# Antibody Fv mutations at the surface of a DUF2185 domain-containing protein

The Fv covered a patchwork of strands, loops and short helices on a DUF2185 domain-containing protein from the PVC group, where hydrophobic strand residues lay among polar and charged side chains. Structures and binding changes alike were computational predictions, and none was checked by experiment.

Target: MAIAPLKPDLPNPWPFDQPPNCAVFTTVHVMRQGKAITHIFHDEDDHGWQFHYPGAKTTSDLMIVALKEIYFHDPTVIEVADLLPGWKAVRSNVGAPWKREKNEPDSPQSTLSQS

Starting Fv: VH: EVQLQQSGPELVQPGASVKISCKTSGYTFTDNYIHWVKQSHGKSLEWIGGISRDYDLTSYKQSFKDKATLTVDKSSSTAYMELNSLTSEDSAVYYCATFPSAYWGQGTLVTVSA VL: DILLTQSPAILSVSPGERVSFSCRASQSVYKKLHWFQQRINGSPRLLIEYATNLVSGIPSRFSGSGSGTDFTLTINSVESEDIADYYCQQFYILSATFGSGTKLEIK

Computed backbone of the complex, before any changes:
Amino acid sequence: MAIAPLKPDLPNPWPFDQPPNCAVFTTVHVMRQGKAITHIFHDEDDHGWQFHYPGAKTTSDLMIVALKEIYFHDPTVIEVADLLPGWKAVRSNVGAPWKREKNEPDSPQSTLSQS
Amino acid sequence: EVQLQQSGPELVQPGASVKISCKTSGYTFTDNYIHWVKQSHGKSLEWIGGISRDYDLTSYKQSFKDKATLTVDKSSSTAYMELNSLTSEDSAVYYCATFPSAYWGQGTLVTVSA
Amino acid sequence: DILLTQSPAILSVSPGERVSFSCRASQSVYKKLHWFQQRINGSPRLLIEYATNLVSGIPSRFSGSGSGTDFTLTINSVESEDIADYYCQQFYILSATFGSGTKLEIK
Repeated sequence: MAIAPLKPDLPNPWPFDQPPNCAVFTTVHVMRQGKAITHIFHDEDDHGWQFHYPGAKTTSDLMIVALKEIYFHDPTVIEVADLLPGWKAVRSNVGAPWKREKNEPDSPQSTLSQS
Repeated sequence: EVQLQQSGPELVQPGASVKISCKTSGYTFTDNYIHWVKQSHGKSLEWIGGISRDYDLTSYKQSFKDKATLTVDKSSSTAYMELNSLTSEDSAVYYCATFPSAYWGQGTLVTVSA
Repeated sequence: DILLTQSPAILSVSPGERVSFSCRASQSVYKKLHWFQQRINGSPRLLIEYATNLVSGIPSRFSGSGSGTDFTLTINSVESEDIADYYCQQFYILSATFGSGTKLEIK
């Protein structure tokens, strides 16, 4: 009875530097409240990934999902799968161009990832 | 405080099924996954599988794919694991735990005896 | 799958001694590793999260170190209540795995 939906198909080759079942951070805003993924972080210390909508301020806003679940949620994230560790990518909405910039240590997301 | 309360011990016959509950309280929906772990007497902890509370997505260790079924009832904040076709090899304590914050239930003893 | 190899299987020490528990991963899990204590008839208890972070309420004699593939749990001065099994668990991938455990005995 358990459904294991590999739908849609995963890209082949897989474009991220972490495997599809790697644990990544996202937010309740994205996964439960329909907000677009507009801020992507690729952490320097553990090569981890975070997928956010602005407004995540506390650990109660964070969720852990498999990286493939992010792709299922919003396939356009693969546009920045080559983002370097220590960098972030920001856009105003889905369909807008990504702006890549170096992630600074005092970011609220950096603080939350340590909890 | 986050608390996970599991259903009570089960004594069952071979070939039967059992459904163990794990009710969570004391936190919001921030912990997305509930994991299930088996521990046979005197043996190490063995991951069975996990379920995403928000997406009803499951993952199972290969050896448990035909043995265990994980479900969740969001309205009651309760996760369930059903074990089917029980044999003496299934006698163990079964735990639920949140992920990644690692709060554990008290365990549910399942004893399968003729 | 990511295998966690714990060694030794049994540590037997005197009260007050310093002990170290080893956990080695078959591939890098960075710092996504927890250490648990399980006393007889008890549920696992989180001691160290993210390889090095002491959990609130855990005695300061416990510490964790390491990253990547090699991890160590240390009890600076063992007390009799530390008699337990100790497990490492990786959470780098969602198919979480545990080491086989190390039993701590007090002479």

Numbering is sequential along each chain. Antibody residues are marked VH or VL, and all others belong to the target. Each candidate was made from, and compared with, the working design, the best found up to that point.

## The strand at L62–A66 and its surroundings

VH T30->L, in CDR-H1, was predicted to be neutral and was not kept. Threonine had only grazed S60–M63, whereas leucine rested against F25, L62 and I64 and formed a backbone hydrogen bond with L62. These added contacts brought no evident gain.

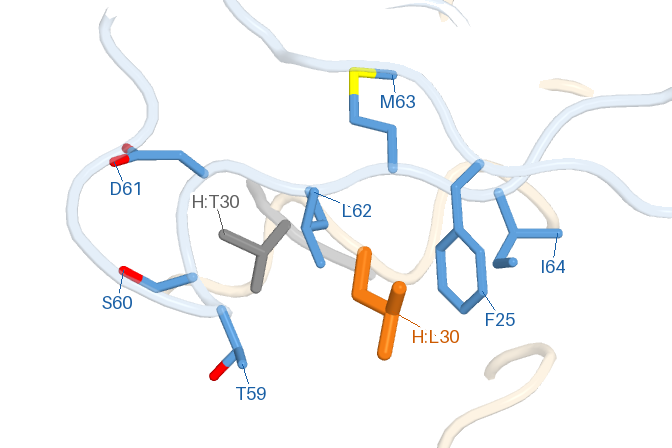
VH T30->L near F25, L62 and I64, with the old side chain in gray, the new one in orange and target residues in blue. In every panel, a dashed line is a polar contact in that particular model; the text counts only contacts that most of the models share.

VH N32->K + Y33->W + Y55->K + F99->L was strongly disfavored by the calculation, and no reliable binding mode emerged. The original residues, spread over all three VH loops, had contacted M63, V65 and E69, M31, and I64, respectively. Two lysines may have suited this largely hydrophobic patch poorly, but no single mutation could be blamed.

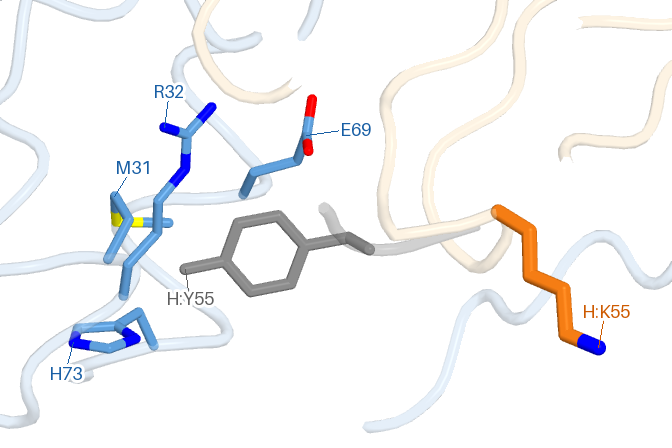
VH Y55->K near M31, R32, E69 and H73, with the variant superimposed on the earlier design's pose.

VH L57->I + P100->M + VL Y92->I + I93->L was expected to reduce affinity. The Fv bound differently, with VH residue 57 moving from E69 to A23, V65 and A66, and VH residue 100 from I64 to T59. In CDR-L3, VL residue 92 gave up hydrogen bonds to Q18 and the A23 backbone for contact with D46, and VL residue 93 left N21. The new packing apparently did not replace these anchors.

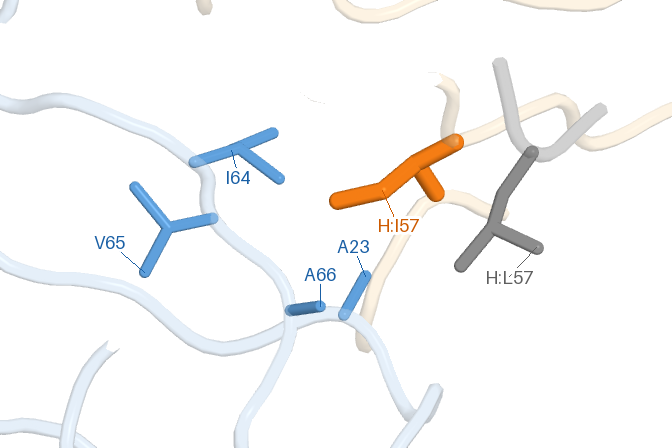
VH L57->I near A23, V65 and A66, with the old binder superimposed on the new pose.

VH F99->D, in CDR-H3, scored far below the working design. The phenylalanine had lain against I64, while the mutant could not be placed with confidence. Burying a carboxylate beside a hydrophobic side chain would probably be costly.

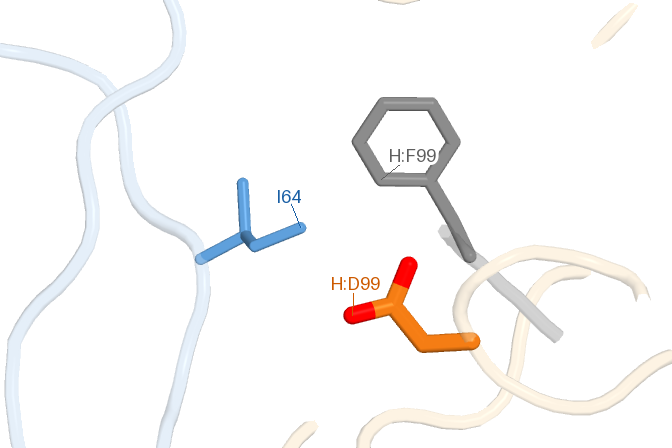
VH F99->D beside I64.

## R32, E69 and the loop at Q18–C22

The calculation disfavored VH D54->Q, in CDR-H2. Aspartate had packed against R32 and formed a salt bridge with it, whereas glutamine scarcely reached it. Losing the charge pair probably mattered in this background, despite a new one between VL K32 and D46.

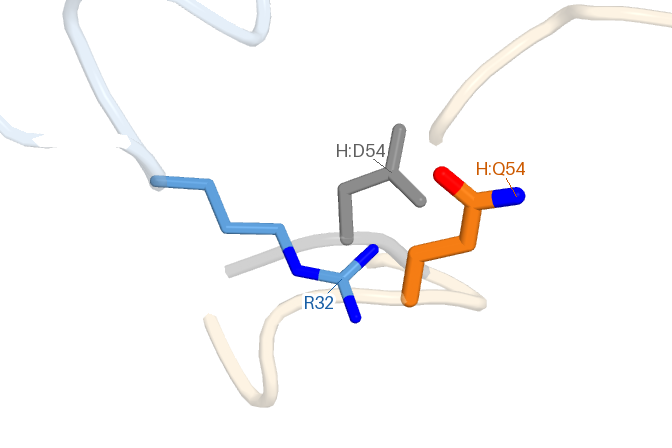
VH D54->Q beside R32, with the old binder superimposed on the new pose.

VH Y33->Q + L57->I + VL Y92->H + I93->T was predicted to be deleterious. VH residue 33 lost its contact with V65 and its hydrogen bond to E69, and VH I57 again settled on A23, V65 and A66 in an altered binding mode. VL residues 92 and 93 left Q18 and N21–A23, keeping only faint contacts elsewhere. The individual contributions could not be separated.

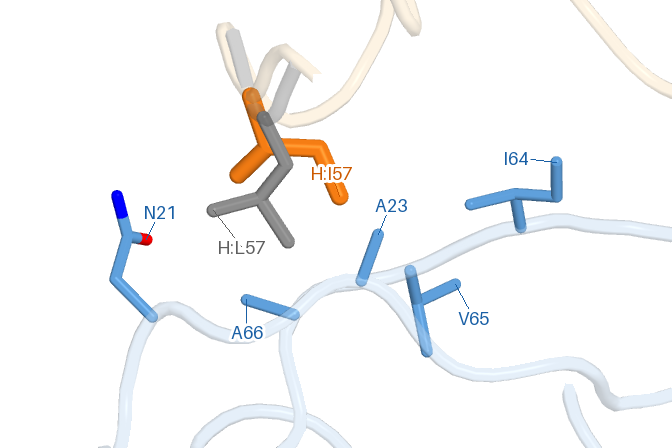
VH L57->I near N21, A23, V65 and A66, with the old binder superimposed on the new pose.

VH D54->V + VL Y92->H + I93->V + L94->I was expected to enhance affinity and became the working design. VH V54 touched the target only lightly, but VH D31 took over the salt bridge to R32. VL H92 preserved the hydrogen bonds to Q18 and A23, and VL V93 packed against C22 as well as N21. VL I94 kept the backbone bond to N21 and contact with A23 and A66, though not V65. VH F99 also reached A23, and VL K32 packed against D46. Retaining the CDR-L3 anchors while adding contacts may explain the gain, which belonged to the set as a whole.

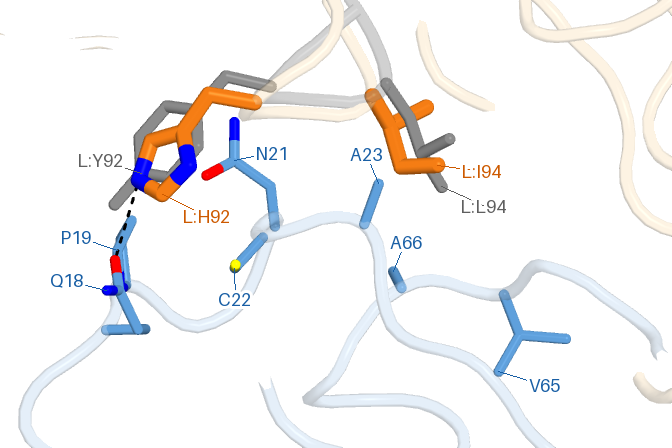
VL L94->I and VL Y92->H near Q18, N21, C22, A23 and A66.

For VH D31->T + Y33->P + V54->I + L57->F, the calculation indicated a large loss of affinity. VH I54 gained packing on M31 and M63, and VH F57 added K68 to the leucine's contacts with K7, E69 and F72. However, VH T31 could not pair with R32, and VL V93 lost C22. VH residue 33 made little contact before or after, although proline may have strained CDR-H1.

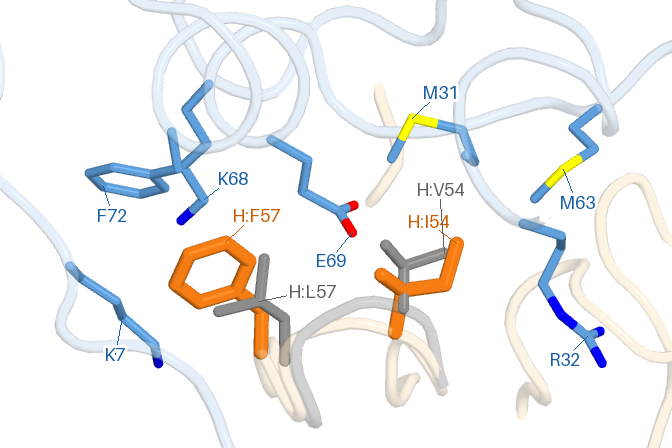
VH L57->F and VH V54->I near K7, M31, M63, K68, E69 and F72.

## The edges at D46–H47 and H73

VL Y30->T, in CDR-L1, was predicted to be strongly deleterious. Tyrosine had spanned D46 and H47, but threonine reached only D46. The Fv shifted, and VH contacts with R32, H73 and I64 were lost, suggesting that the ring helped position the whole antibody.

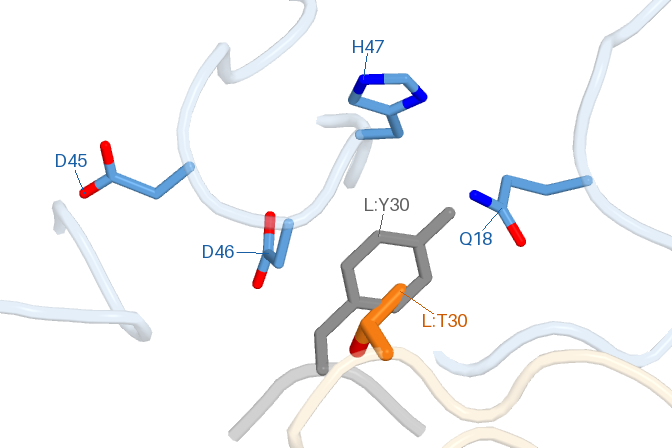
VL Y30->T near Q18, D46 and H47.

VH Y55->F, in CDR-H2, scored level with the working design and was not retained. Without its hydroxyl, the ring exchanged hydrogen bonding and packing at H73 for contact with M31, and the salt bridge from VH D31 to R32 disappeared. The hydrophobic contact may have offset these losses.

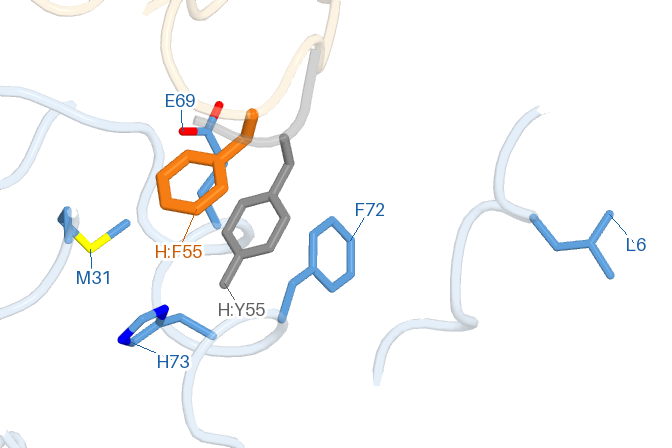
VH Y55->F near M31, E69 and H73.

## The surfaces facing CDR-L3 and CDR-H2

VL V93->G was expected to reduce affinity sharply. Valine had covered N21 and C22, whereas glycine merely brushed F25 and D46 in a shifted complex, and VH Y55 lost H73. Removing the side chain probably both weakened packing and loosened CDR-L3.

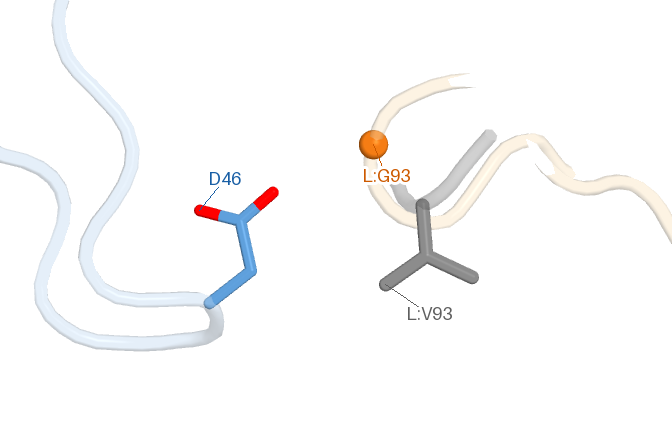
VL V93->G near D46, with the old binder superimposed on the new pose.

The reversion VH V54->D scored below the working design. Valine had lightly touched M31, R32, M63 and E69. Aspartate made no persistent contact in the resulting, different binding mode, so its original salt bridge did not return. The value of this charge evidently depended on the surrounding sequence.

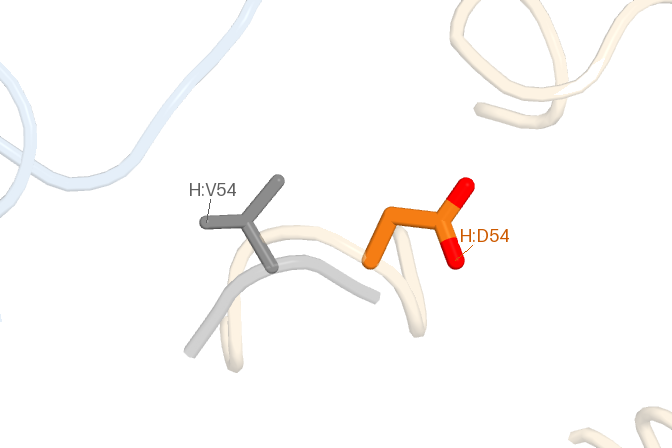
VH V54->D, with the old binder superimposed on the new pose and no target residue near enough to draw.

The calculation heavily disfavored VL I94->P and found no dependable pose for it. Isoleucine had packed against A23 and A66 and formed a backbone hydrogen bond with N21. Proline lacks an amide hydrogen and constrains the backbone, either of which could have disrupted this pairing.

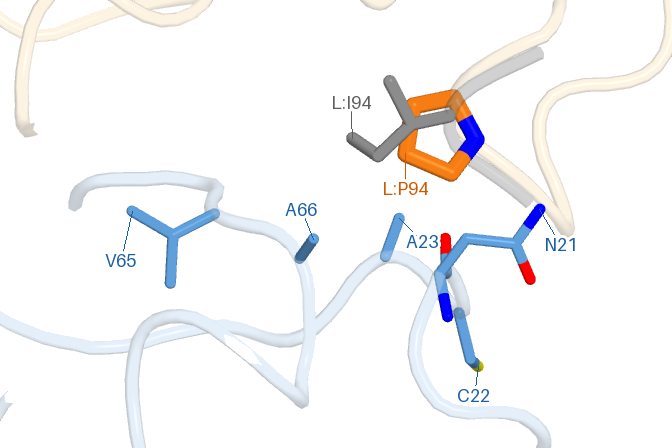
VL I94->P near N21, A23 and A66.

VH Y55->I was predicted to be beneficial and was carried forward. The side chain left H73 for M31 and M63, while VH V54 closed on M63, VH T30 packed against L62, and VL Y30 gained a hydrogen bond to Q18. The salt bridge from VH D31 to R32 was again lost. A compact, branched side chain seemed to fit the methionines better than either aromatic ring.

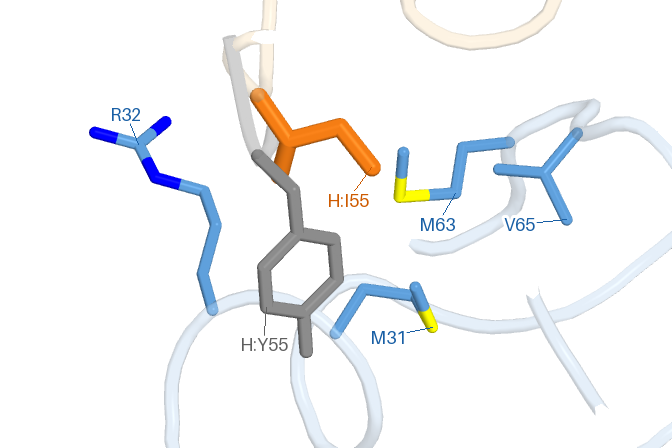
VH Y55->I near M31, M63 and V65, with the old binder superimposed on the new pose.

VH L57->S scored above the working design and was adopted. Leucine had lain against V65 and E69, whereas serine formed a hydrogen bond with E69. VH I55 gained contact with V65 as VL I94 lost it. A small hydroxyl probably suited the carboxylate better than a bulky hydrocarbon did.

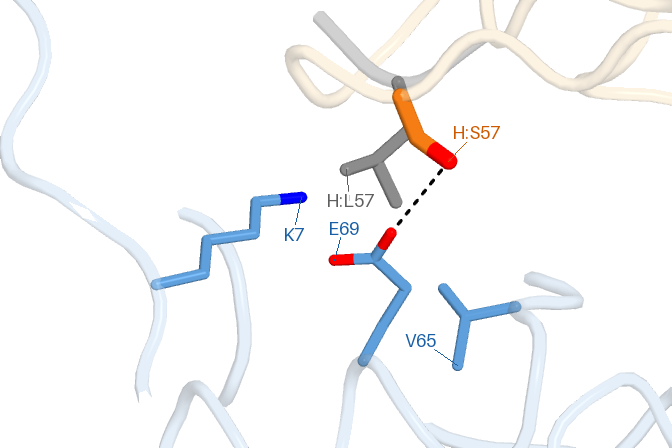
VH L57->S near K7, V65 and E69.

## The interface as a whole

The best design carried VH D54->V + Y55->I + L57->S + VL Y92->H + I93->V + L94->I. It scored far above the starting Fv, and its interface was predicted with confidence.

Final Fv: VH: EVQLQQSGPELVQPGASVKISCKTSGYTFTDNYIHWVKQSHGKSLEWIGGISRVIDSTSYKQSFKDKATLTVDKSSSTAYMELNSLTSEDSAVYYCATFPSAYWGQGTLVTVSA VL: DILLTQSPAILSVSPGERVSFSCRASQSVYKKLHWFQQRINGSPRLLIEYATNLVSGIPSRFSGSGSGTDFTLTINSVESEDIADYYCQQFHVISATFGSGTKLEIK

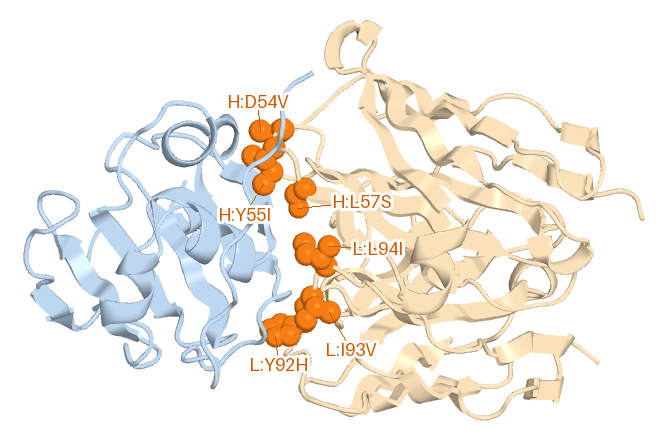
The final complex, with the target in pale blue, the Fv in pale orange and side chains differing from the start as orange spheres.

On the VL side, the predictions favored backbone hydrogen bonds from VL H92 and VL I94 to A23 and N21, branched hydrophobic side chains at VL 93 and 94, and a polar ring at VL 92 reaching Q18. VL Y30 spanned D46 and H47, with VL K32 pairing with D46. On the VH side, they favored compact hydrophobic residues at VH 54 and 55 over M31, M63 and V65, a small hydrogen-bond donor at VH 57 facing E69, and nonpolar VH F99 and VH P100 against A23 and I64.

The calculations argued against aspartate at VH 99, glycine at VL 93, proline at VL 94 and shortening VL Y30 to threonine. A salt bridge to R32 appeared useful in the starting Fv but dispensable once the neighboring methionines were well covered.